What a minibinder needs at the surface of a HEPN domain-containing protein

The target is a HEPN domain-containing protein from Alphaproteobacteria, and the sequence shown may be one domain of it: MEKGPSDQDISTRRSTTPPGLIETRTPSYPGTEASVGTVMTLADAYWDAAHRLLPQIEKGRSVSSTPARLCAIQSIETYLNAFLLFHSVDRKQVRGLQHDLAERTRLAVEKGLSLRRRTAEHLVRLSDQRDYLMVRYGPEQLSDLSEINRMFATLKEIAEKVRAAIFEQPYDRSDRRFRVYW
The starting binder, a minibinder of 67 residues, is: SEEAREAQRERAMKEVDRLIKEVQADPSPANIARVKRENEKLKEKVRNDPDLVIELSRKMNITLRSL

Co-folded model of the target and the binder:
């Protein structure tokens, strides 16, 4: 691992061997150079994971829902990131939101994302109630989580509307050709 | 390889442009359905480049809306 001037990390492209090792190095923090397309692919991966985990939820065992909820929340956040990047919000600003889902939602609505009132209110509640932290660290607070059906309804609306805006078409998650990306 | 990716992009953009010209010349429901299917096949061929998939989708759908 070189600690010298950054020019060594950037200028090593002069190698005569196949440049695969050089091209696989990332010179900056994750997400700094992510394209809208690759962020959409990441959001879709979390969407898929959330839906694969949904049947594993057990009535009477609230902790069984937390992996699905974590993936759903991350998918929502990542779709909103793609939407903001598509609408030219600065990459550093998007990164600076961290997990502030309420502010992320406000910016997305400002940029033209049309959300049902119930969905917008749910996103604010997820942020205010810190559902993101509860599913990771707060097993004693799981009774405070919103309904799982509300979570997935919000995810469905976000995924469909963000995809429609970016692709100019409705998103159909049942399409097996799309699932090859992950 | 970067050269292969750029060649793929160039070929895909030429193909979508061809499909667009065809549907603009004949906007019949049958031809619209045909170019939609062909664009989906094209998007599948280039699924390794999700930004290109977005571009192909947008070009076709914007065109179809304006017919």
């Amino acid at each position: 691992m070189e600690k010298g001037p950054s020019d060594q990390d950037i200028s090593t492209r002069r190698s005569t061997t196949p440049p695969g090792l050089i091209e696989t190095r990332t010179p900056s923090y994750p997400g700094t150079e992510a394209s809208v397309g690759t962020v959409m692919t990441l959001a879709d991966a979390y969407w898929d994971a959330a839906h694969r985990l949904l049947p594993q939820i057990e009535k009477g065992r609230s902790v069984s829902s937390t992996p699905a909820r974590l993936c759903a929340i991350q998918s929502i956040e990542t779709y909103l990131n793609a939407f903001l990047l598509f609408h030219s919000v600065d990459r550093k600003q998007v990164r600076g939101l961290q997990h502030d889902l309420a502010e992320r939602t406000r910016l997305a609505v400002e940029k033209g994302l049309s959300l049902r009132r119930r969905t917008a209110e749910h996103l604010v509640r997820l942020s205010d109630q810190r559902d993101y932290l509860m599913v990771r660290y707060g097993p004693e607070q799981l009774s405070d989580l919103s309904e799982i059906n509300r979570m997935f309804a919000t995810l469905k609306e976000i995924a469909e509307k963000v995809r429609a805006a970016i692709f100019e078409q409705p998103y159909d998650r049942s399409d097996r050709r799309f699932r090859v990306y992950w | 390889s970067e050269e292969a990716r750029e060649a793929q992009r160039e070929r895909a953009m030429k193909e979508v442009d061809r499909l667009i010209k065809e549907v603009q010349a004949d906007p019949s429901p049958a031809n619209i359905a045909r170019v939609k299917r062909e664009n989906e096949k094209l998007k599948e061929k280039v699924r390794n480049d999700p930004d290109l998939v977005i571009e192909l989708s947008r070009k076709m759908n914007i065109t179809l809306r304006s017919l």
Every structure and every outcome described here is computed, and none has been measured.

In the starting design, Arg58 of the binder's third helix lies against the target's Phe86, Ile166, Phe167 and Glu168. It forms a salt bridge with Glu168 and hydrogen bonds to the backbone of Ala165 and Ile166. What happens if an aromatic ring takes its place, in the replacement R58Y? Predicted binding is greatly reduced, and the incumbent stays. The model gives no reliable placement for Tyr58, so its contacts cannot be read. A likely reason is charge: tyrosine is neutral and cannot form a salt bridge with Glu168.

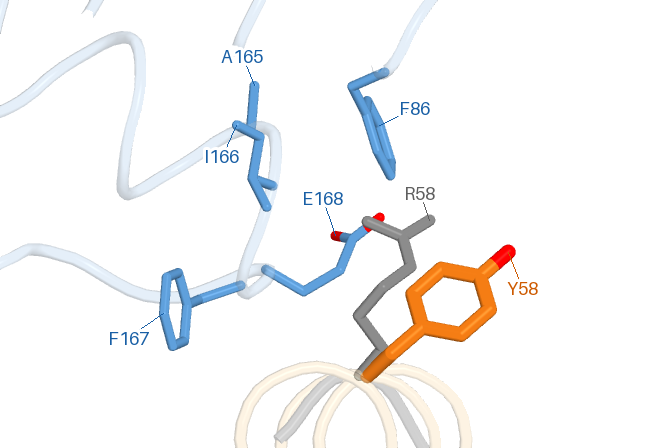
R58Y on the binder, with the old side chain in gray, the new one in orange, and the target's Phe86, Ala165, Ile166, Phe167 and Glu168 in blue. The close-ups each come from a single predicted structure, whose polar contacts are dashed; the text counts only contacts that most of the models share.

The next step makes three replacements at once: E40K, K43R and N61Y. Glu40 and Lys43, in the second helix, have no steady contact with the target. Asn61, in the third, rests against Glu168 and hydrogen-bonds to the backbone of Phe167 and Glu168. Does the trio help? It is strongly disfavored by the calculation, so the incumbent is kept. None of the three new side chains has a trustworthy position. Tyrosine's bulk may suit the place of Asn61 poorly, but this step cannot say which replacement does the harm.

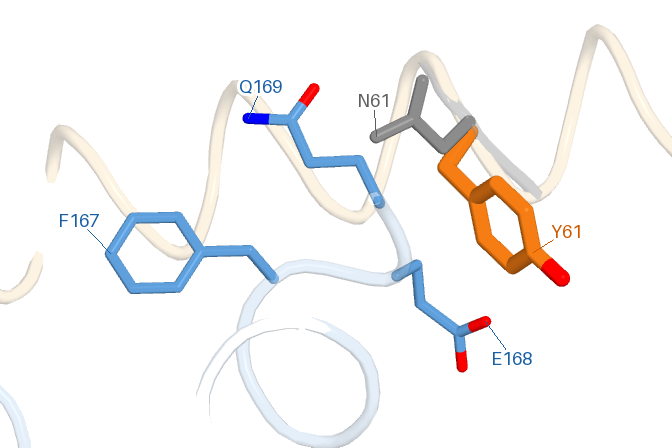
N61Y, with the variant laid onto the earlier design's pose, beside the target's Phe167, Glu168 and Gln169.

Asp51 in the third helix hydrogen-bonds to the target's Ser35 and to the backbone of Gly37. Can a side chain with the same charge but one more carbon do the same work, as in D51E? By the score, the variant is far inferior, and Asp51 remains. No dependable pose emerges for Glu51. Since the charge is unchanged, the added length is the likelier problem.

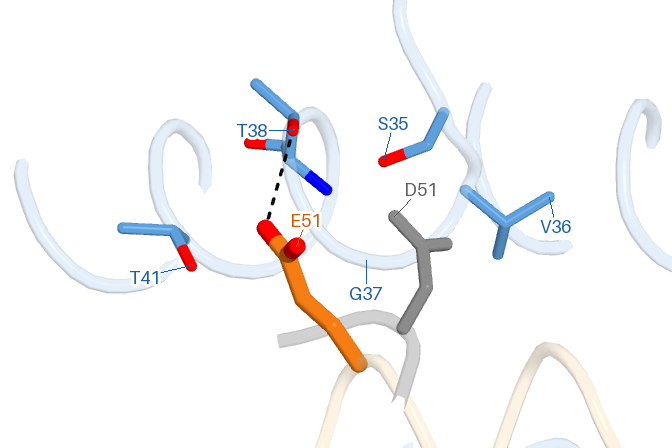
D51E near the target's Ser35, Val36, Gly37, Thr38 and Thr41.

Glu40 has no steady partner on the target. Does it matter, then, if its negative charge is removed while its size is nearly kept, as in E40Q? The variant is predicted to bind much worse, and the incumbent is unchanged. Gln40 cannot be placed with confidence, and the contacts do not explain so large a loss. The missing charge is one possible cause.

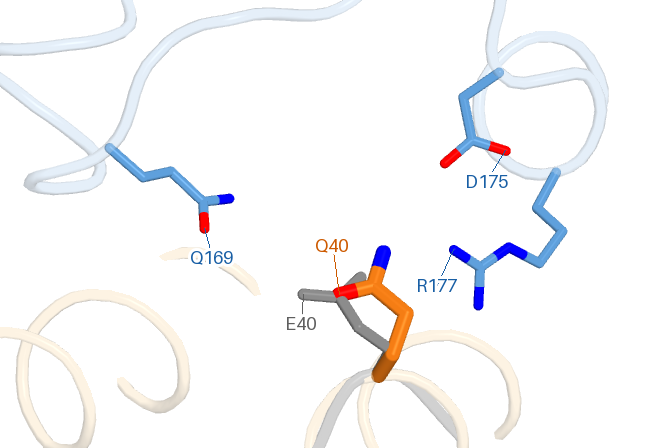
E40Q, with the variant laid onto the earlier design's pose, and the target's Gln169, Asp175 and Arg177.

What if the charge at the same position is reversed, with E40K now tested alone? This too is predicted to diminish binding greatly, and Glu40 stays in the incumbent. Again the model offers no firm placement, and the old residue's lack of contacts leaves the result unexplained. Both replacements at this position remove a negative charge, which fits a preference for an acid here. The result also shows that E40K is harmful without the two replacements that accompanied it earlier.

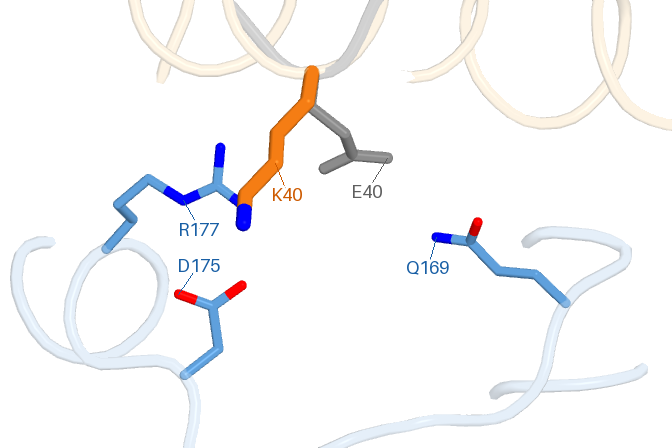
E40K, with the variant laid onto the earlier design's pose, and the target's Gln169, Asp175 and Arg177.

Pro50, in the third helix, sits against the target's Gly37 and Thr38. Would a larger, more flexible nonpolar side chain cover them better, as in P50L? Predicted binding falls sharply, and the proline is retained. Leu50 has no reliable pose. Leucine is nonpolar too, so greasiness alone does not seem to be enough; its greater size may be the difficulty.

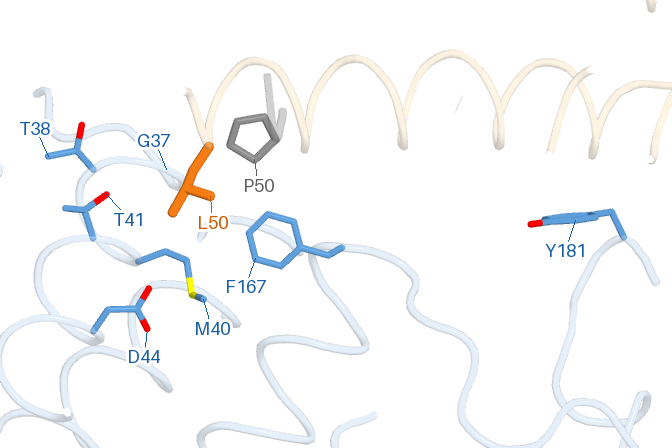
P50L near the target's Gly37, Thr38, Met40, Thr41, Asp44, Phe167 and Tyr181.

Lys43 of the second helix makes no steady contact with the target. What does trimming it to a small, uncharged side chain do, in K43A? The variant is favored by the calculation and becomes the incumbent. Ala43 touches the target no more than the lysine did. Elsewhere, the binder's Arg65 now also rests against Glu168, but the contacts do not show how position 43 would bring that about, so the cause stays open.

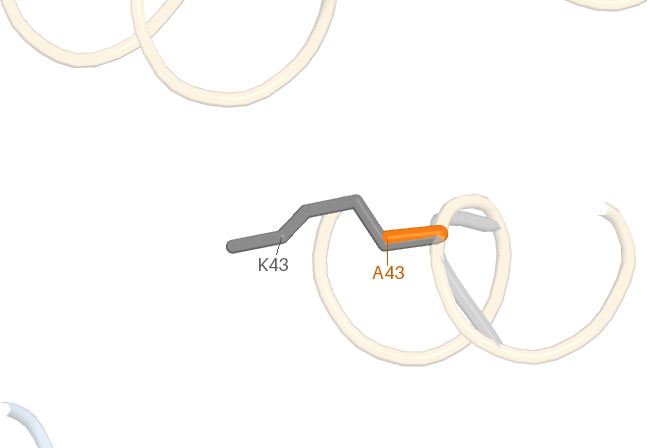
K43A, with the old binder laid onto the new pose and no target residue close enough to be drawn.

Return to Pro50, still against Gly37 and Thr38. Could a long, positively charged side chain serve there, as in P50R? It is predicted to bind far worse, and Pro50 stays. The model finds no dependable position for Arg50. Like leucine, arginine is larger than proline, so bulk at this spot is a plausible common fault.

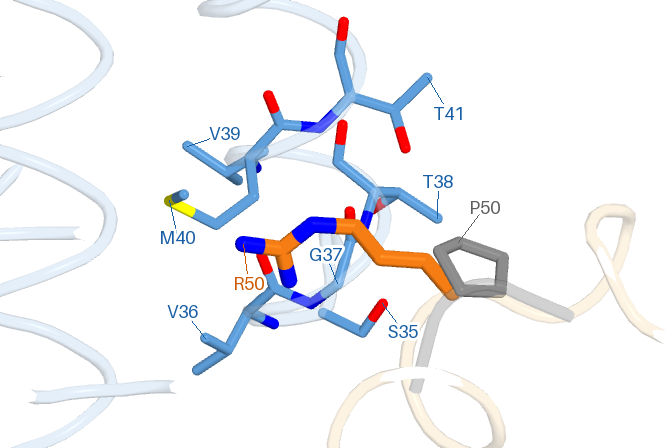
P50R, with the variant laid onto the earlier design's pose, near the target's Ser35, Val36, Gly37, Thr38, Val39, Met40 and Thr41.

Three replacements now arrive together near the end of the third helix: I62K, L64I and R65K. Ile62 touches Glu168, Leu64 has no steady contact, and Arg65 has a salt bridge with Glu168 and a hydrogen bond to its backbone. What is the joint effect? The set is predicted to boost binding, and all three are carried forward. Lys62 still touches Glu168, Ile64 still touches nothing steadily, and Lys65 keeps every contact of the arginine. A second positive charge beside Glu168 may help, but the gain belongs to the set and cannot be divided.

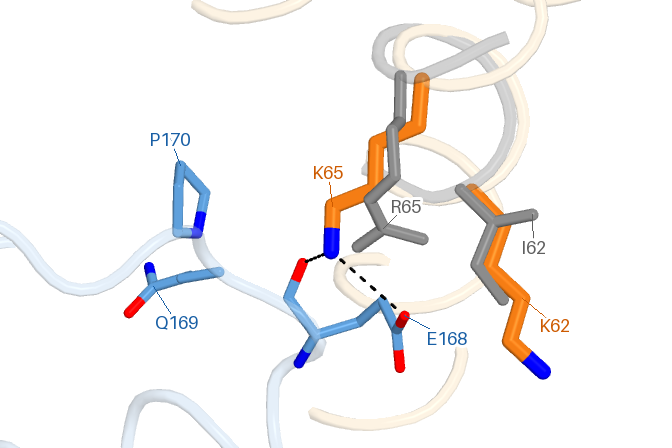
I62K and R65K beside the target's Glu168, Gln169 and Pro170.

Lys65 now holds the salt bridge with Glu168. What follows if its charge is reversed, as in K65E? The variant is inferior by the score, plainly though not drastically, and the incumbent keeps its lysine. Glu65 places a negative charge close to the target's own Glu168. Repulsion between like charges, along with the lost salt bridge, is the probable reason.

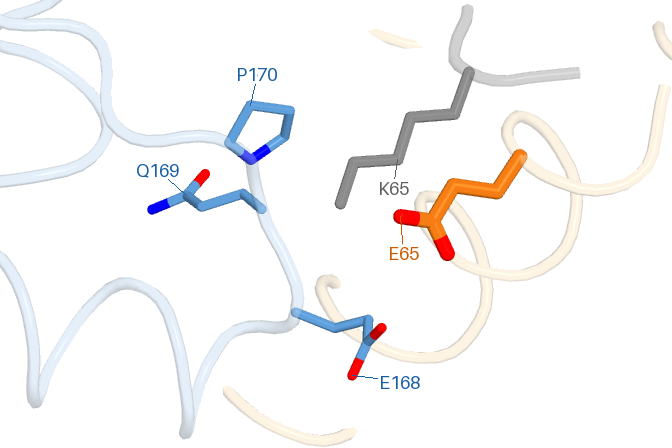
K65E beside the target's Glu168, Gln169 and Pro170.

Next to consider is Lys62, which lies against Glu168. Is a shorter, neutral but polar side chain as good, in K62N? Predicted binding is much reduced, and Lys62 stays. Asn62 still touches Glu168, and the binder's Glu40 even gains a salt bridge with the target's Arg177. The contacts therefore do not account for the size of the loss, though the positive charge missing near Glu168 may contribute.

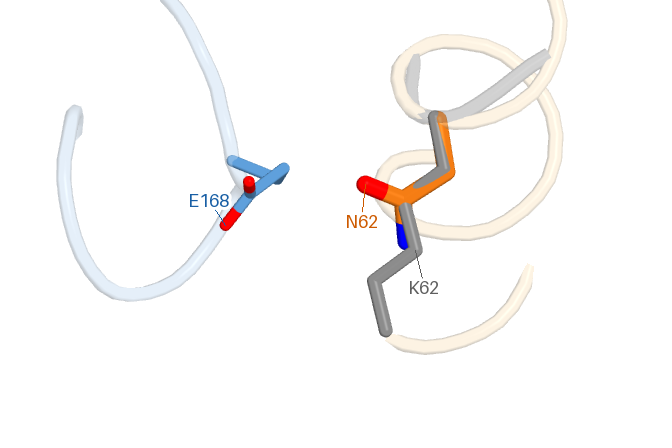
K62N beside the target's Glu168, with the old binder laid onto the new pose.

Ile54 of the third helix fits against the target's Val36, Ile166 and Phe167. Can an unbranched nonpolar side chain replace it, as in I54M? The calculation disfavors this heavily, and the isoleucine is kept. Met54 reaches the same three residues, and Asn61 gains a contact with Gln169, while Arg58 loses its hydrogen bond to the backbone of Ala165. That loss points the right way but hardly explains the scale of the result; the different shape of methionine may also matter.

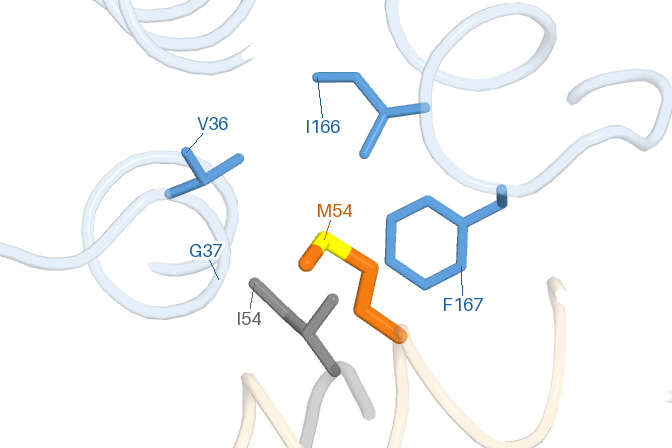
I54M against the target's Val36, Gly37, Ile166 and Phe167.

What if the side chain at this position is removed altogether, in I54G, leaving nothing to meet Val36, Ile166 and Phe167? The variant is predicted to bind far worse, and Ile54 remains. Gly54 has no reliable pose. The simplest reading is that a nonpolar patch on the target loses its nonpolar partner.

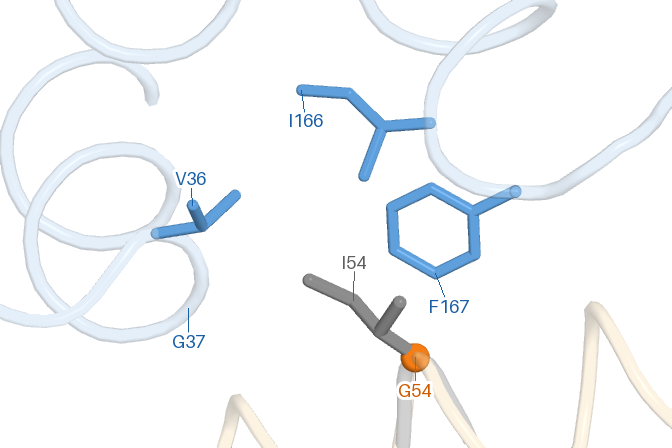
I54G, with the variant laid onto the earlier design's pose, near the target's Val36, Gly37, Ile166 and Phe167.

Asp51 still hydrogen-bonds to Ser35 and to the backbone of Gly37. Could a nonpolar side chain do better there, as in D51M? Predicted binding drops steeply, and the incumbent is unchanged. Met51 cannot be placed with confidence. Its side chain has no charge and cannot replace the carboxylate's hydrogen bonds, which is the likely reason.

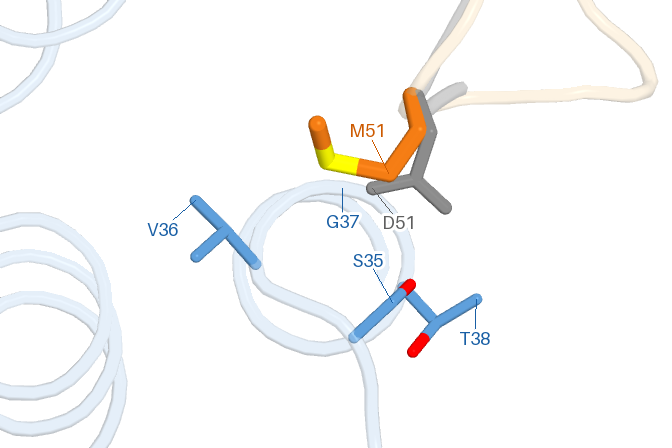
D51M, with the variant laid onto the earlier design's pose, near the target's Ser35, Val36, Gly37 and Thr38.

Asn39, in the second helix, has no steady contact with the target. What does a large aromatic side chain do there, in N39F? The variant is superior by the score and becomes the incumbent. Phe39 now lies against the target's Trp182, and Asn61 gains a contact with Pro170, while Ser57 loses a hydrogen bond to the backbone of Phe167. Contact between two aromatic side chains plausibly outweighs that loss.

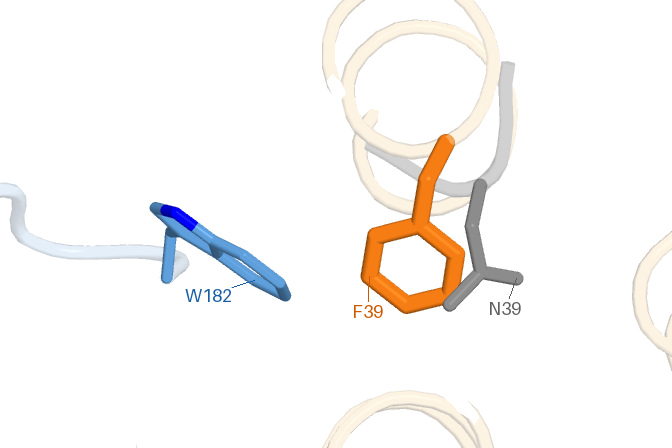
N39F beside the target's Trp182.

The last incumbent is the best design overall. It carries N39F, K43A, I62K, L64I and R65K, and it is predicted to bind far better than the starting design, with a confidently modelled interface. Whether it binds in reality is unknown. Its sequence is: SEEAREAQRERAMKEVDRLIKEVQADPSPANIARVKREFEKLAEKVRNDPDLVIELSRKMNKTIKSL

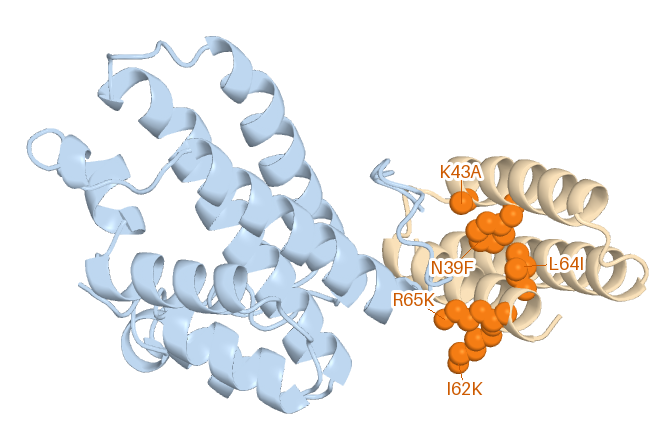
The whole final complex, with the target in pale blue, the binder in pale orange, and the side chains that differ from the start as orange spheres.

What, then, does this target want from a binder? The predictions favor a third helix that carries most of the interface. At 54 they favor isoleucine against Val36, Ile166 and Phe167; neither methionine nor glycine is an adequate substitute. At 51 they favor aspartate for Ser35 and the backbone of Gly37, and neither a longer acid nor a nonpolar side chain replaces it. At 50, beside Gly37 and Thr38, they favor compact proline over leucine or arginine.

Glu168 calls for positive charge. Arginine at 58 is preferred to tyrosine, and lysine at 65 to glutamate. Lysine at 62 is preferred to asparagine, though its own share in the earlier joint gain is unknown. Acids facing Glu168 are best avoided. Asn61 is worth keeping for its contacts, but its only replacement was tested in company, so the evidence there is weak.

On the second helix, an aromatic side chain at 39 suits Trp182. Alanine is favored over lysine at 43, and glutamate over glutamine or lysine at 40, though the contacts explain neither preference. A residue that seems to touch nothing should therefore not be assumed free to change.